The target is a helix-turn-helix domain-containing protein from Clostridium.

Target sequence: MIRVNLDKYLAKEERNVAWVYSKTGIAKTTLYKLRDNETTSISFDVLEKLCDLFNCEIKDMLEQHVKDIK

Starting nanobody (VHH) binder, numbered sequentially like the target: QVQLQESGGGLVQAGGSLTLSCAVSGLTVSRYNMGWFRQAPGKEREFVAAINGRYGITYYTDSVKGRFTISRDNAKNTVFLQMNSLKPEDTAVYYCAAVRRVGADGRVNDGKYTYWGQGTQVTVSS

Structure prediction before any mutation:
């Protein structure tokens, strides 16, 4: 399972979706879905903008979880 | 080749002001996380301020908030640290540093920065 860590960066930097929109121009509807992990995709453009905004590497924004065998 | 050259250090009385400059070649300051660090005699090097490359978001250690301002001139490829209301405890060698990305937790960690200047001495007398 892959998740986007936008929610963690918003909390850490004490910022909200509106601020991200104001800096990057990424649509708020897209940002809400990414924050809440309600999407199965992220464009390269959006990913780069988020990494540049939060000054993080791709591996810090996208996190992969290996499910247990059950 | 990447070079960072600090200037503007010197001796100043407490309450005074100084502007440090960091002239950069070999990288574009608007695409890098640029930071200022300082090292007082007998102490570890500590984070002072940083500016996010693409969006210009600024960060400061608590002891300098309201007194220091980091800025840059992208056309001159130069980073500045305006230091106001200087105190004797601000006495240190100030270093300019650069890294492509560090993340929020790495911003204050001098071990995460790739390129460094040689430093400029700031001395604040009482």
């Amino acid at each position: 399972m892959i998740r986007v860590n936008l929610d963690k960066y918003l909390a850490k930097e004490e910022r909200n979706v509106a601020w991200v929109y104001s800096k990057t121009g990424i649509a708020k509807t897209t940002l809400y879905k990414l924050r809440d992990n309600e999407t199965t995709s992220i464009s390269f453009d959006v990913l780069e903008k988020l990494c540049d905004l939060f000054n993080c590497e791709i591996k810090d924004m996208l996190e992969q979880h290996v499910k247990d065998i059950k | 080749q990447v070079q960072l050259q600090e200037s503007g250090g010197g001796l100043v009385q407490a309450g005074g002001s100084l502007t440090l400059s960091c002239a950069v070649s070999g990288l574009t300051v608007s695409r890098y996380n640029m930071g200022w660090f300082r090292q007082a005699p007998g102490k570890e090097r500590e984070f002072v301020a940083a500016i996010n490359g693409r969006y210009g978001i600024t960060y400061y250690t608590d002891s300098v908030k309201g007194r220091f301002t980091i800025s840059r001139d992208n056309a001159k490829n130069t980073v500045f640290l305006q230091m106001n209301s200087l105190k004797p405890e601000d006495t240190a060698v100030y270093y300019c540093a650069a890294v492509r990305r560090v993340g929020a937790d790495g911003r204050v960690n001098d071990g995460k920065y790739t390129y460094w200047g040689q430093g400029t001495q700031v001395t604040v007398s009482s």

All structures are computed, and the effects on binding are predictions that have not been tested by experiment.

The first candidate carries N33G in CDR1, where the asparagine lies against target N55 and hydrogen-bonds to it. Predicted binding is essentially unchanged, and the starting design remains the parent sequence. Glycine only grazes N55, and binder N52 loses its hydrogen bond to the target D52 backbone. New contacts may compensate: binder N52 and R101 with target N55, and binder Y59 with target E13.

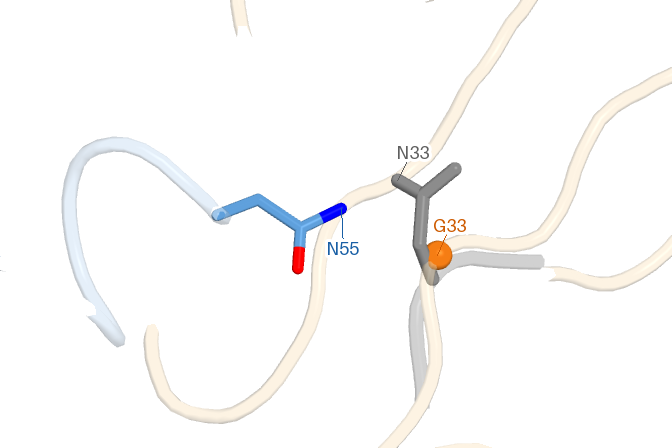
N33G beside target N55, with the old side chain in gray, the new residue in orange and the target in blue. Only one of the repeated predictions is pictured each time, with dashes for its possible hydrogen bonds; the text goes by what most predictions agree on, which may be fewer bonds.

V102I alters a CDR3 valine whose backbone hydrogen-bonds to target N55. Predicted binding holds level. Isoleucine keeps the backbone-to-backbone bond, which probably depends little on the side chain, although another hydrogen bond to N55 is lost.

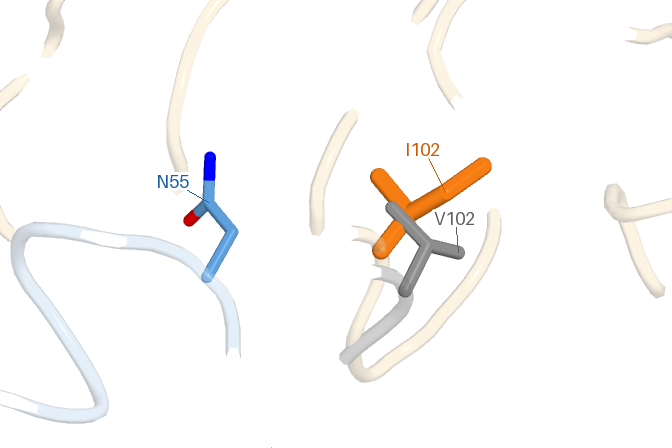
V102I with target N55.

N33E puts a carboxylate in place of the amide that bonds to target N55. Predicted binding is weaker, and the complex cannot be modeled reliably. A negative charge may be costly to bury here.

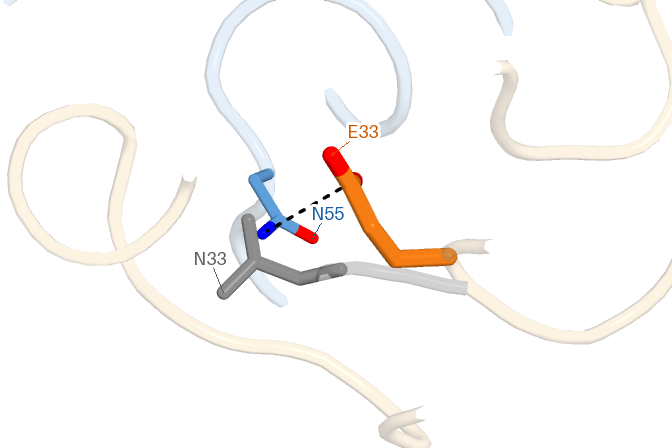
N33E with target N55.

In CDR2, I57V shortens a side chain resting on target W19 and K23. Predicted binding is stronger, and this candidate becomes the parent sequence. Valine keeps the W19 contact, and binder Y59 now lies against target E13. The smaller hydrophobic group may let its neighbors settle closer to the target.

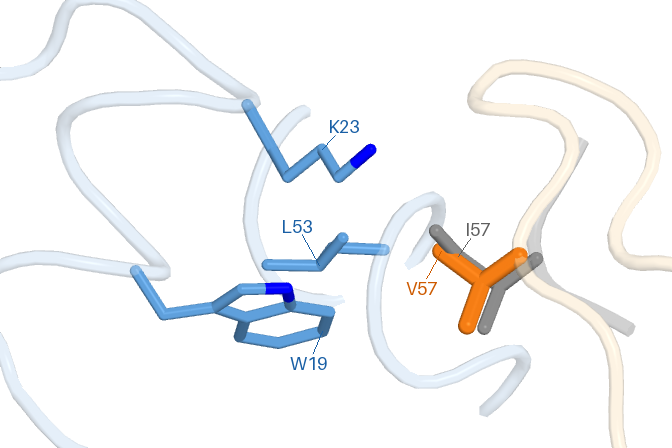
I57V with target W19, K23 and L53.

R101G removes a CDR3 side chain that forms a salt bridge with target D52, hydrogen-bonds to the target backbone at C51 and C56, and touches those cysteines and E57. The result is weaker predicted binding, with no dependable pose. Glycine probably leaves this surface uncovered and loosens the loop.

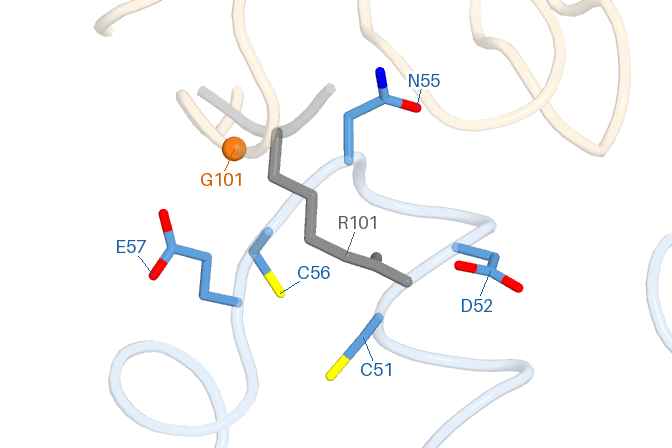
R101G with target C51, D52, N55, C56 and E57.

Y55F takes the hydroxyl off a CDR2 ring lying across target K23, T24, D52 and L53. There is no clear change in predicted binding, so tyrosine stays. Phenylalanine keeps these contacts and adds target K49, suggesting that the ring matters more than the hydroxyl. Binder R54 gains a salt bridge to target E48, while binder Y59 loses its packing against target E13.

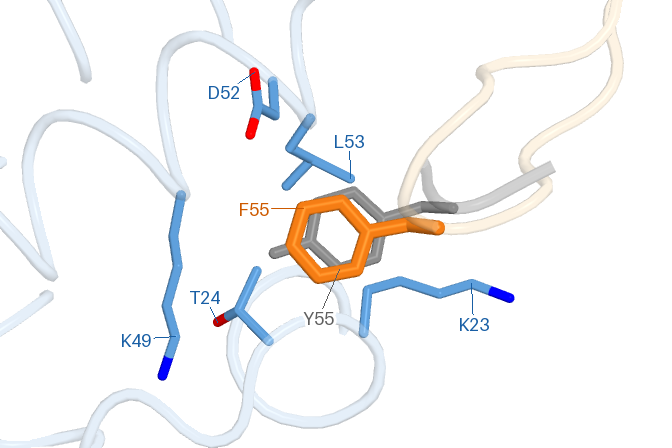
Y55F with target K23, T24, K49, D52 and L53.

Y59L replaces the CDR2 tyrosine that touches and hydrogen-bonds to target E13. Binding is predicted to be weaker, and the binder's placement becomes uncertain. Leucine's shorter reach and lack of a hydroxyl are plausible causes.

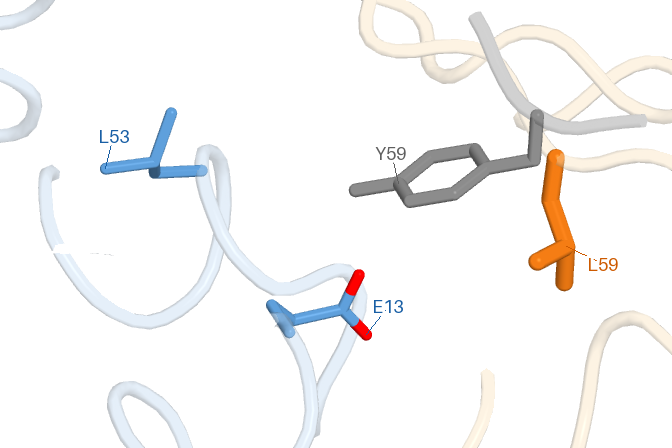
Y59L with target E13 and L53.

N33L exchanges the amide bonded to target N55 for a nonpolar group of similar size. The candidate shows stronger predicted binding and is carried forward. Leucine rests against N55 without the hydrogen bond, and binder R100 regains the salt bridge to target D52 seen in the starting design. Fit thus appears to matter more than hydrogen bonding here.

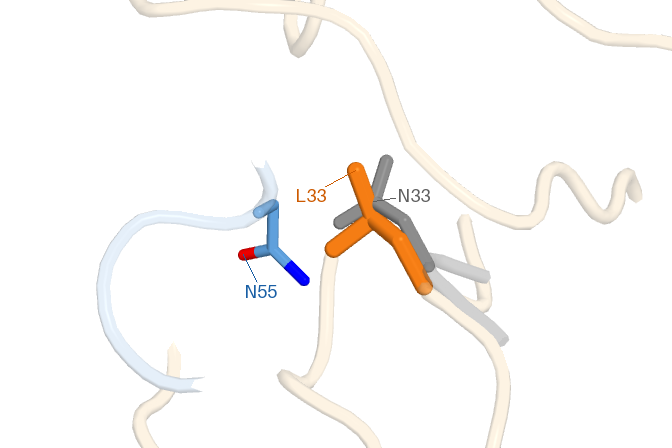
N33L with target N55.

L33W/R54F changes both that leucine, next to target N55, and a CDR2 arginine that forms a salt bridge with target D52. Predicted binding is much weaker, and no reliable pose emerges. Crowding by tryptophan or loss of the charge pair could each be responsible.

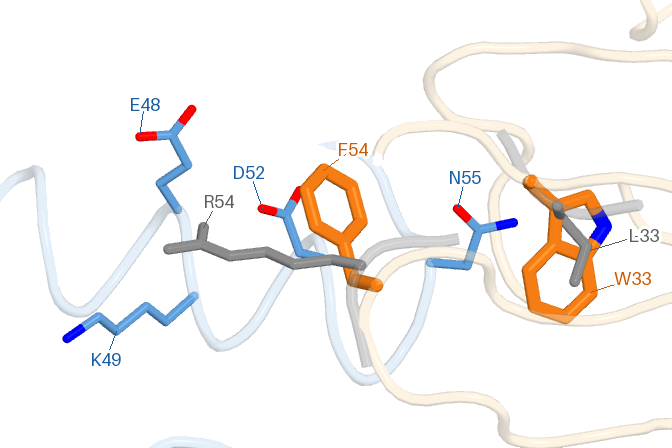
L33W/R54F with target E48, K49, D52 and N55.

The next candidate is L33A/V57T/G103S/V108T. In the parent sequence, L33 touches target N55, V57 touches target W19 and K23, G103 bonds backbone to backbone with N55, and V108 has no consistent target contact. Together the substitutions make predicted binding far weaker and leave the pose unresolved. Reduced hydrophobic contact or an altered CDR3 backbone may contribute, but the effects cannot be separated.

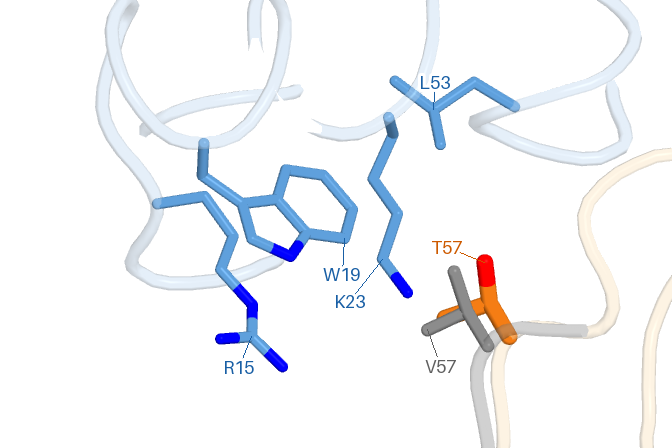
V57T with target R15, W19, K23 and L53.

N52K/R100K/R101W/V102M spans CDR2 and CDR3. Binder N52 hydrogen-bonds to target N55 and the target D52 and L53 backbone. Both arginines pair with target D52, R101 also covers target C51, C56 and E57, and V102 bonds to the N55 backbone. Much weaker predicted binding follows, without a trustworthy model of the complex. Disruption of this polar network is a likely reason, though no single substitution can be blamed.

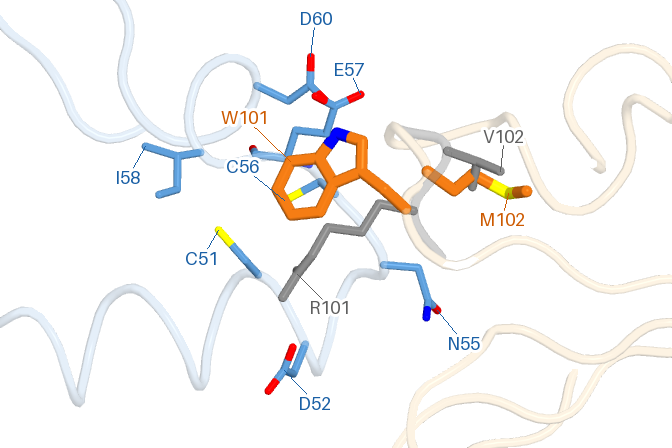
R101W and V102M laid onto the parent's pose, with target residues including C51, D52, N55, C56 and E57.

L33Y introduces an aromatic ring where leucine meets target N55. Predicted binding is weaker. Tyrosine still touches N55, so the contacts do not explain the difference; the ring may simply fit less well.

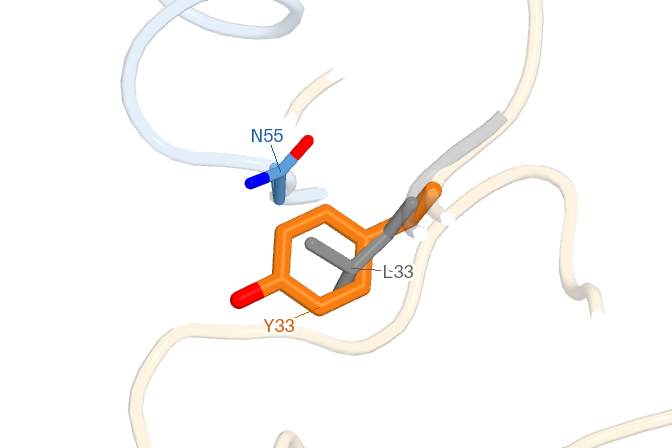
L33Y with target N55.

Y55F is tested again, now alongside L33, at the ring covering target K23, T24, D52 and L53. Predicted binding is about the same, and the parent sequence is retained. Phenylalanine again adds target K49, and binder A104 reaches target E13. The hydroxyl still appears dispensable.

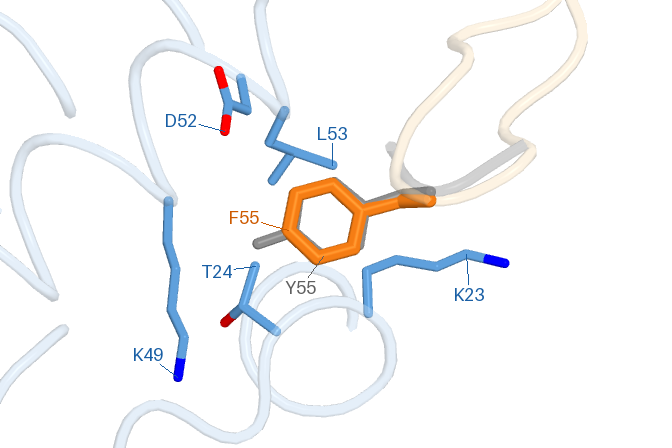
Y55F among target K23, T24, K49, D52 and L53.

L33F/N52P replaces the leucine against target N55 and the asparagine bonded to N55 and the target D52 and L53 backbone. This pair gives far weaker predicted binding and cannot be placed with confidence. Proline lacks the amide and may distort CDR2, while phenylalanine may be too bulky.

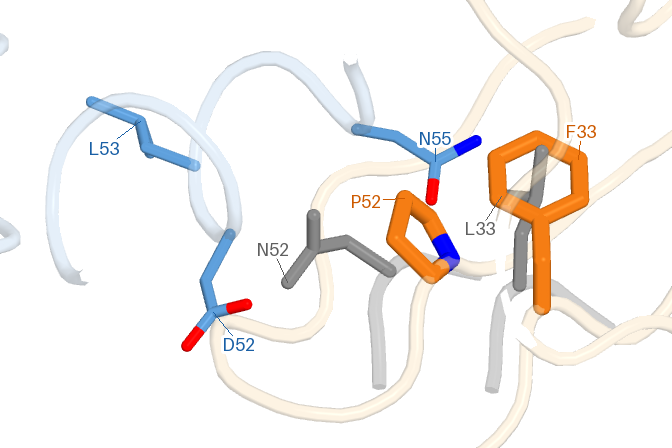
L33F/N52P with target D52, L53 and N55.

N52G by itself removes the amide that bonds to target D52, L53 and N55. Predicted binding is weaker than for the parent sequence. Glycine makes only marginal contact with N55, and binder R100 loses its salt bridge to target D52. The asparagine probably anchors CDR2 to backbone carbonyls exposed at the end of a target helix.

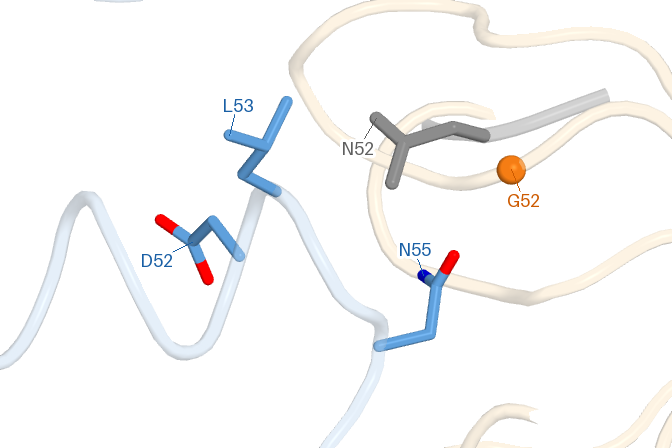
N52G with target D52, L53 and N55.

Y55F/R101Y/A104P/D110P combines the CDR2 ring on target K23, T24, D52 and L53 with three CDR3 sites. R101 engages target C51, D52, C56 and E57, A104 touches target Y9, and D110 has no persistent partner on the target. Predicted binding is stronger, and all four substitutions enter the parent sequence. F55 adds target K49, and binder R54 pairs with target E48. Y101 gives up the arginine's salt bridge and hydrogen bonds but lies against target N55, C56 and E57, while P104 meets target Y9 and K12. The prolines may stiffen CDR3 in a suitable shape. Y55F alone is neutral, which points toward the CDR3 changes without singling one out.

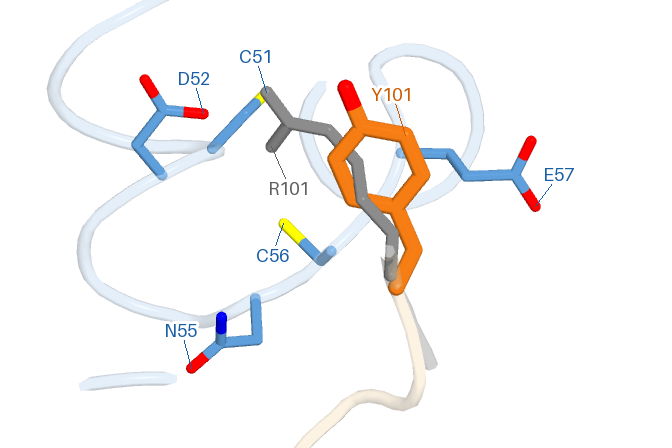
R101Y with target C51, D52, N55, C56 and E57.

N109P adds a proline at a CDR3 position with no consistent target contact. Predicted binding is much weaker. The proline also stays off the target, but Y101 loses target N55, and binder P104 and D105 lose their packing and salt bridge, respectively, with target K12. Although binder V102 gains packing against N55, the restricted backbone probably reshapes the loop unfavorably.

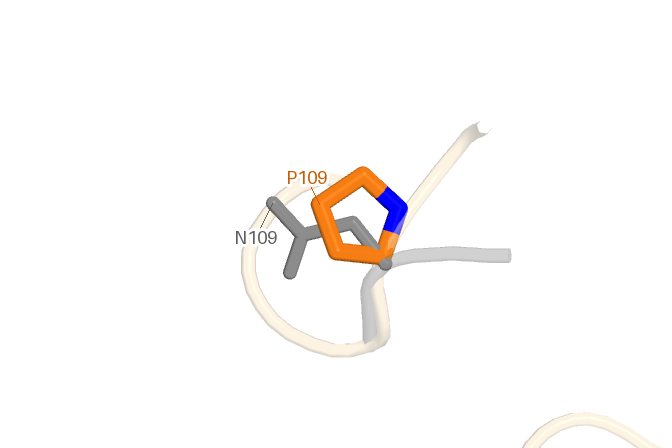
N109P with the parent binder laid onto the candidate's pose and no target residue near enough to draw.

V29I/G103P changes a CDR1 valine with no regular target contact and the glycine bonded to the target N55 backbone. The outcome is stronger predicted binding, and both substitutions are kept. Neither new residue contacts the target consistently, but binder R31 gains a salt bridge to target E48. The glycine's hydrogen bond disappears, as do the L33 and Y101 contacts with N55 and the salt bridge from binder D105 to target K12. The contacts alone do not clearly explain the gain, which may reflect a repositioned CDR1, a stiffer CDR3 or both.

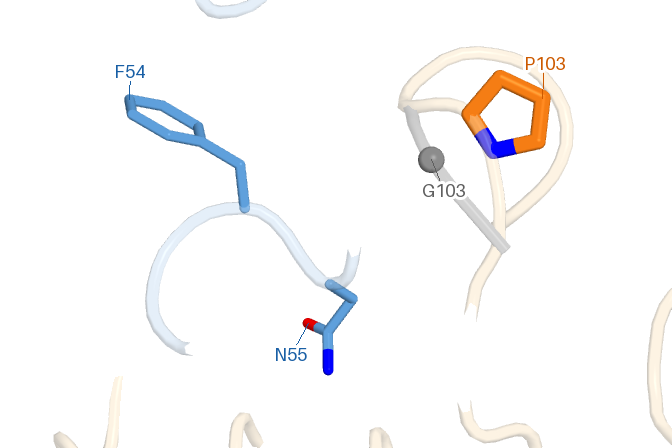
G103P with target F54 and N55.

This candidate is the best overall. It carries V29I/N33L/Y55F/I57V/R101Y/G103P/A104P/D110P, its interface is modeled with confidence, and its predicted binding is much stronger than that of the starting design.

Final sequence: QVQLQESGGGLVQAGGSLTLSCAVSGLTISRYLMGWFRQAPGKEREFVAAINGRFGVTYYTDSVKGRFTISRDNAKNTVFLQMNSLKPEDTAVYYCAAVRYVPPDGRVNPGKYTYWGQGTQVTVSS

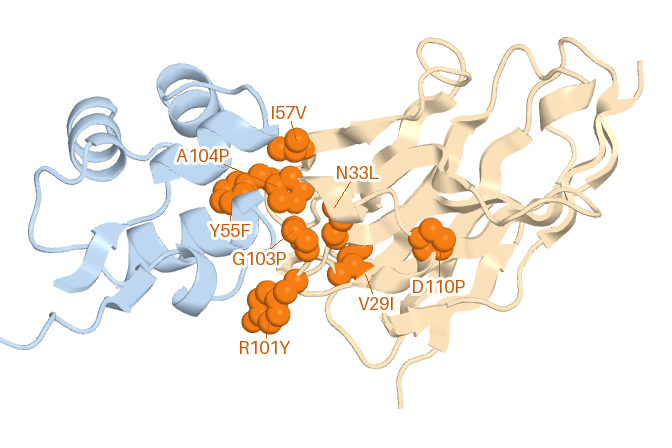
The final complex, with the target in pale blue, the binder in pale orange and side chains that differ from the start as orange spheres.

The predictions favor a binder that surrounds the helix end at target D52 and L53 and the loop through N55. Asparagine at binder position 52 and the backbone of position 102 supply the hydrogen bonds. Arginines meet the acidic surface, with binder R31 and R54 at target E48 and D52, R100 at D52, and R107 at target E13.

Around these polar contacts, the models favor an aromatic ring at binder position 55 over target K23, T24, K49 and L53, valine at 57 against target W19, tyrosine over leucine at 59, and a medium-sized nonpolar residue at 33. Position 101 suits a large side chain covering target C56 and E57, and need not be charged. Prolines at 103, 104 and 110 belong to favored combinations, though none is tested alone. The predictions argue against glutamate or a bulky ring at binder position 33, glycine at 52 or 101, and proline at 109.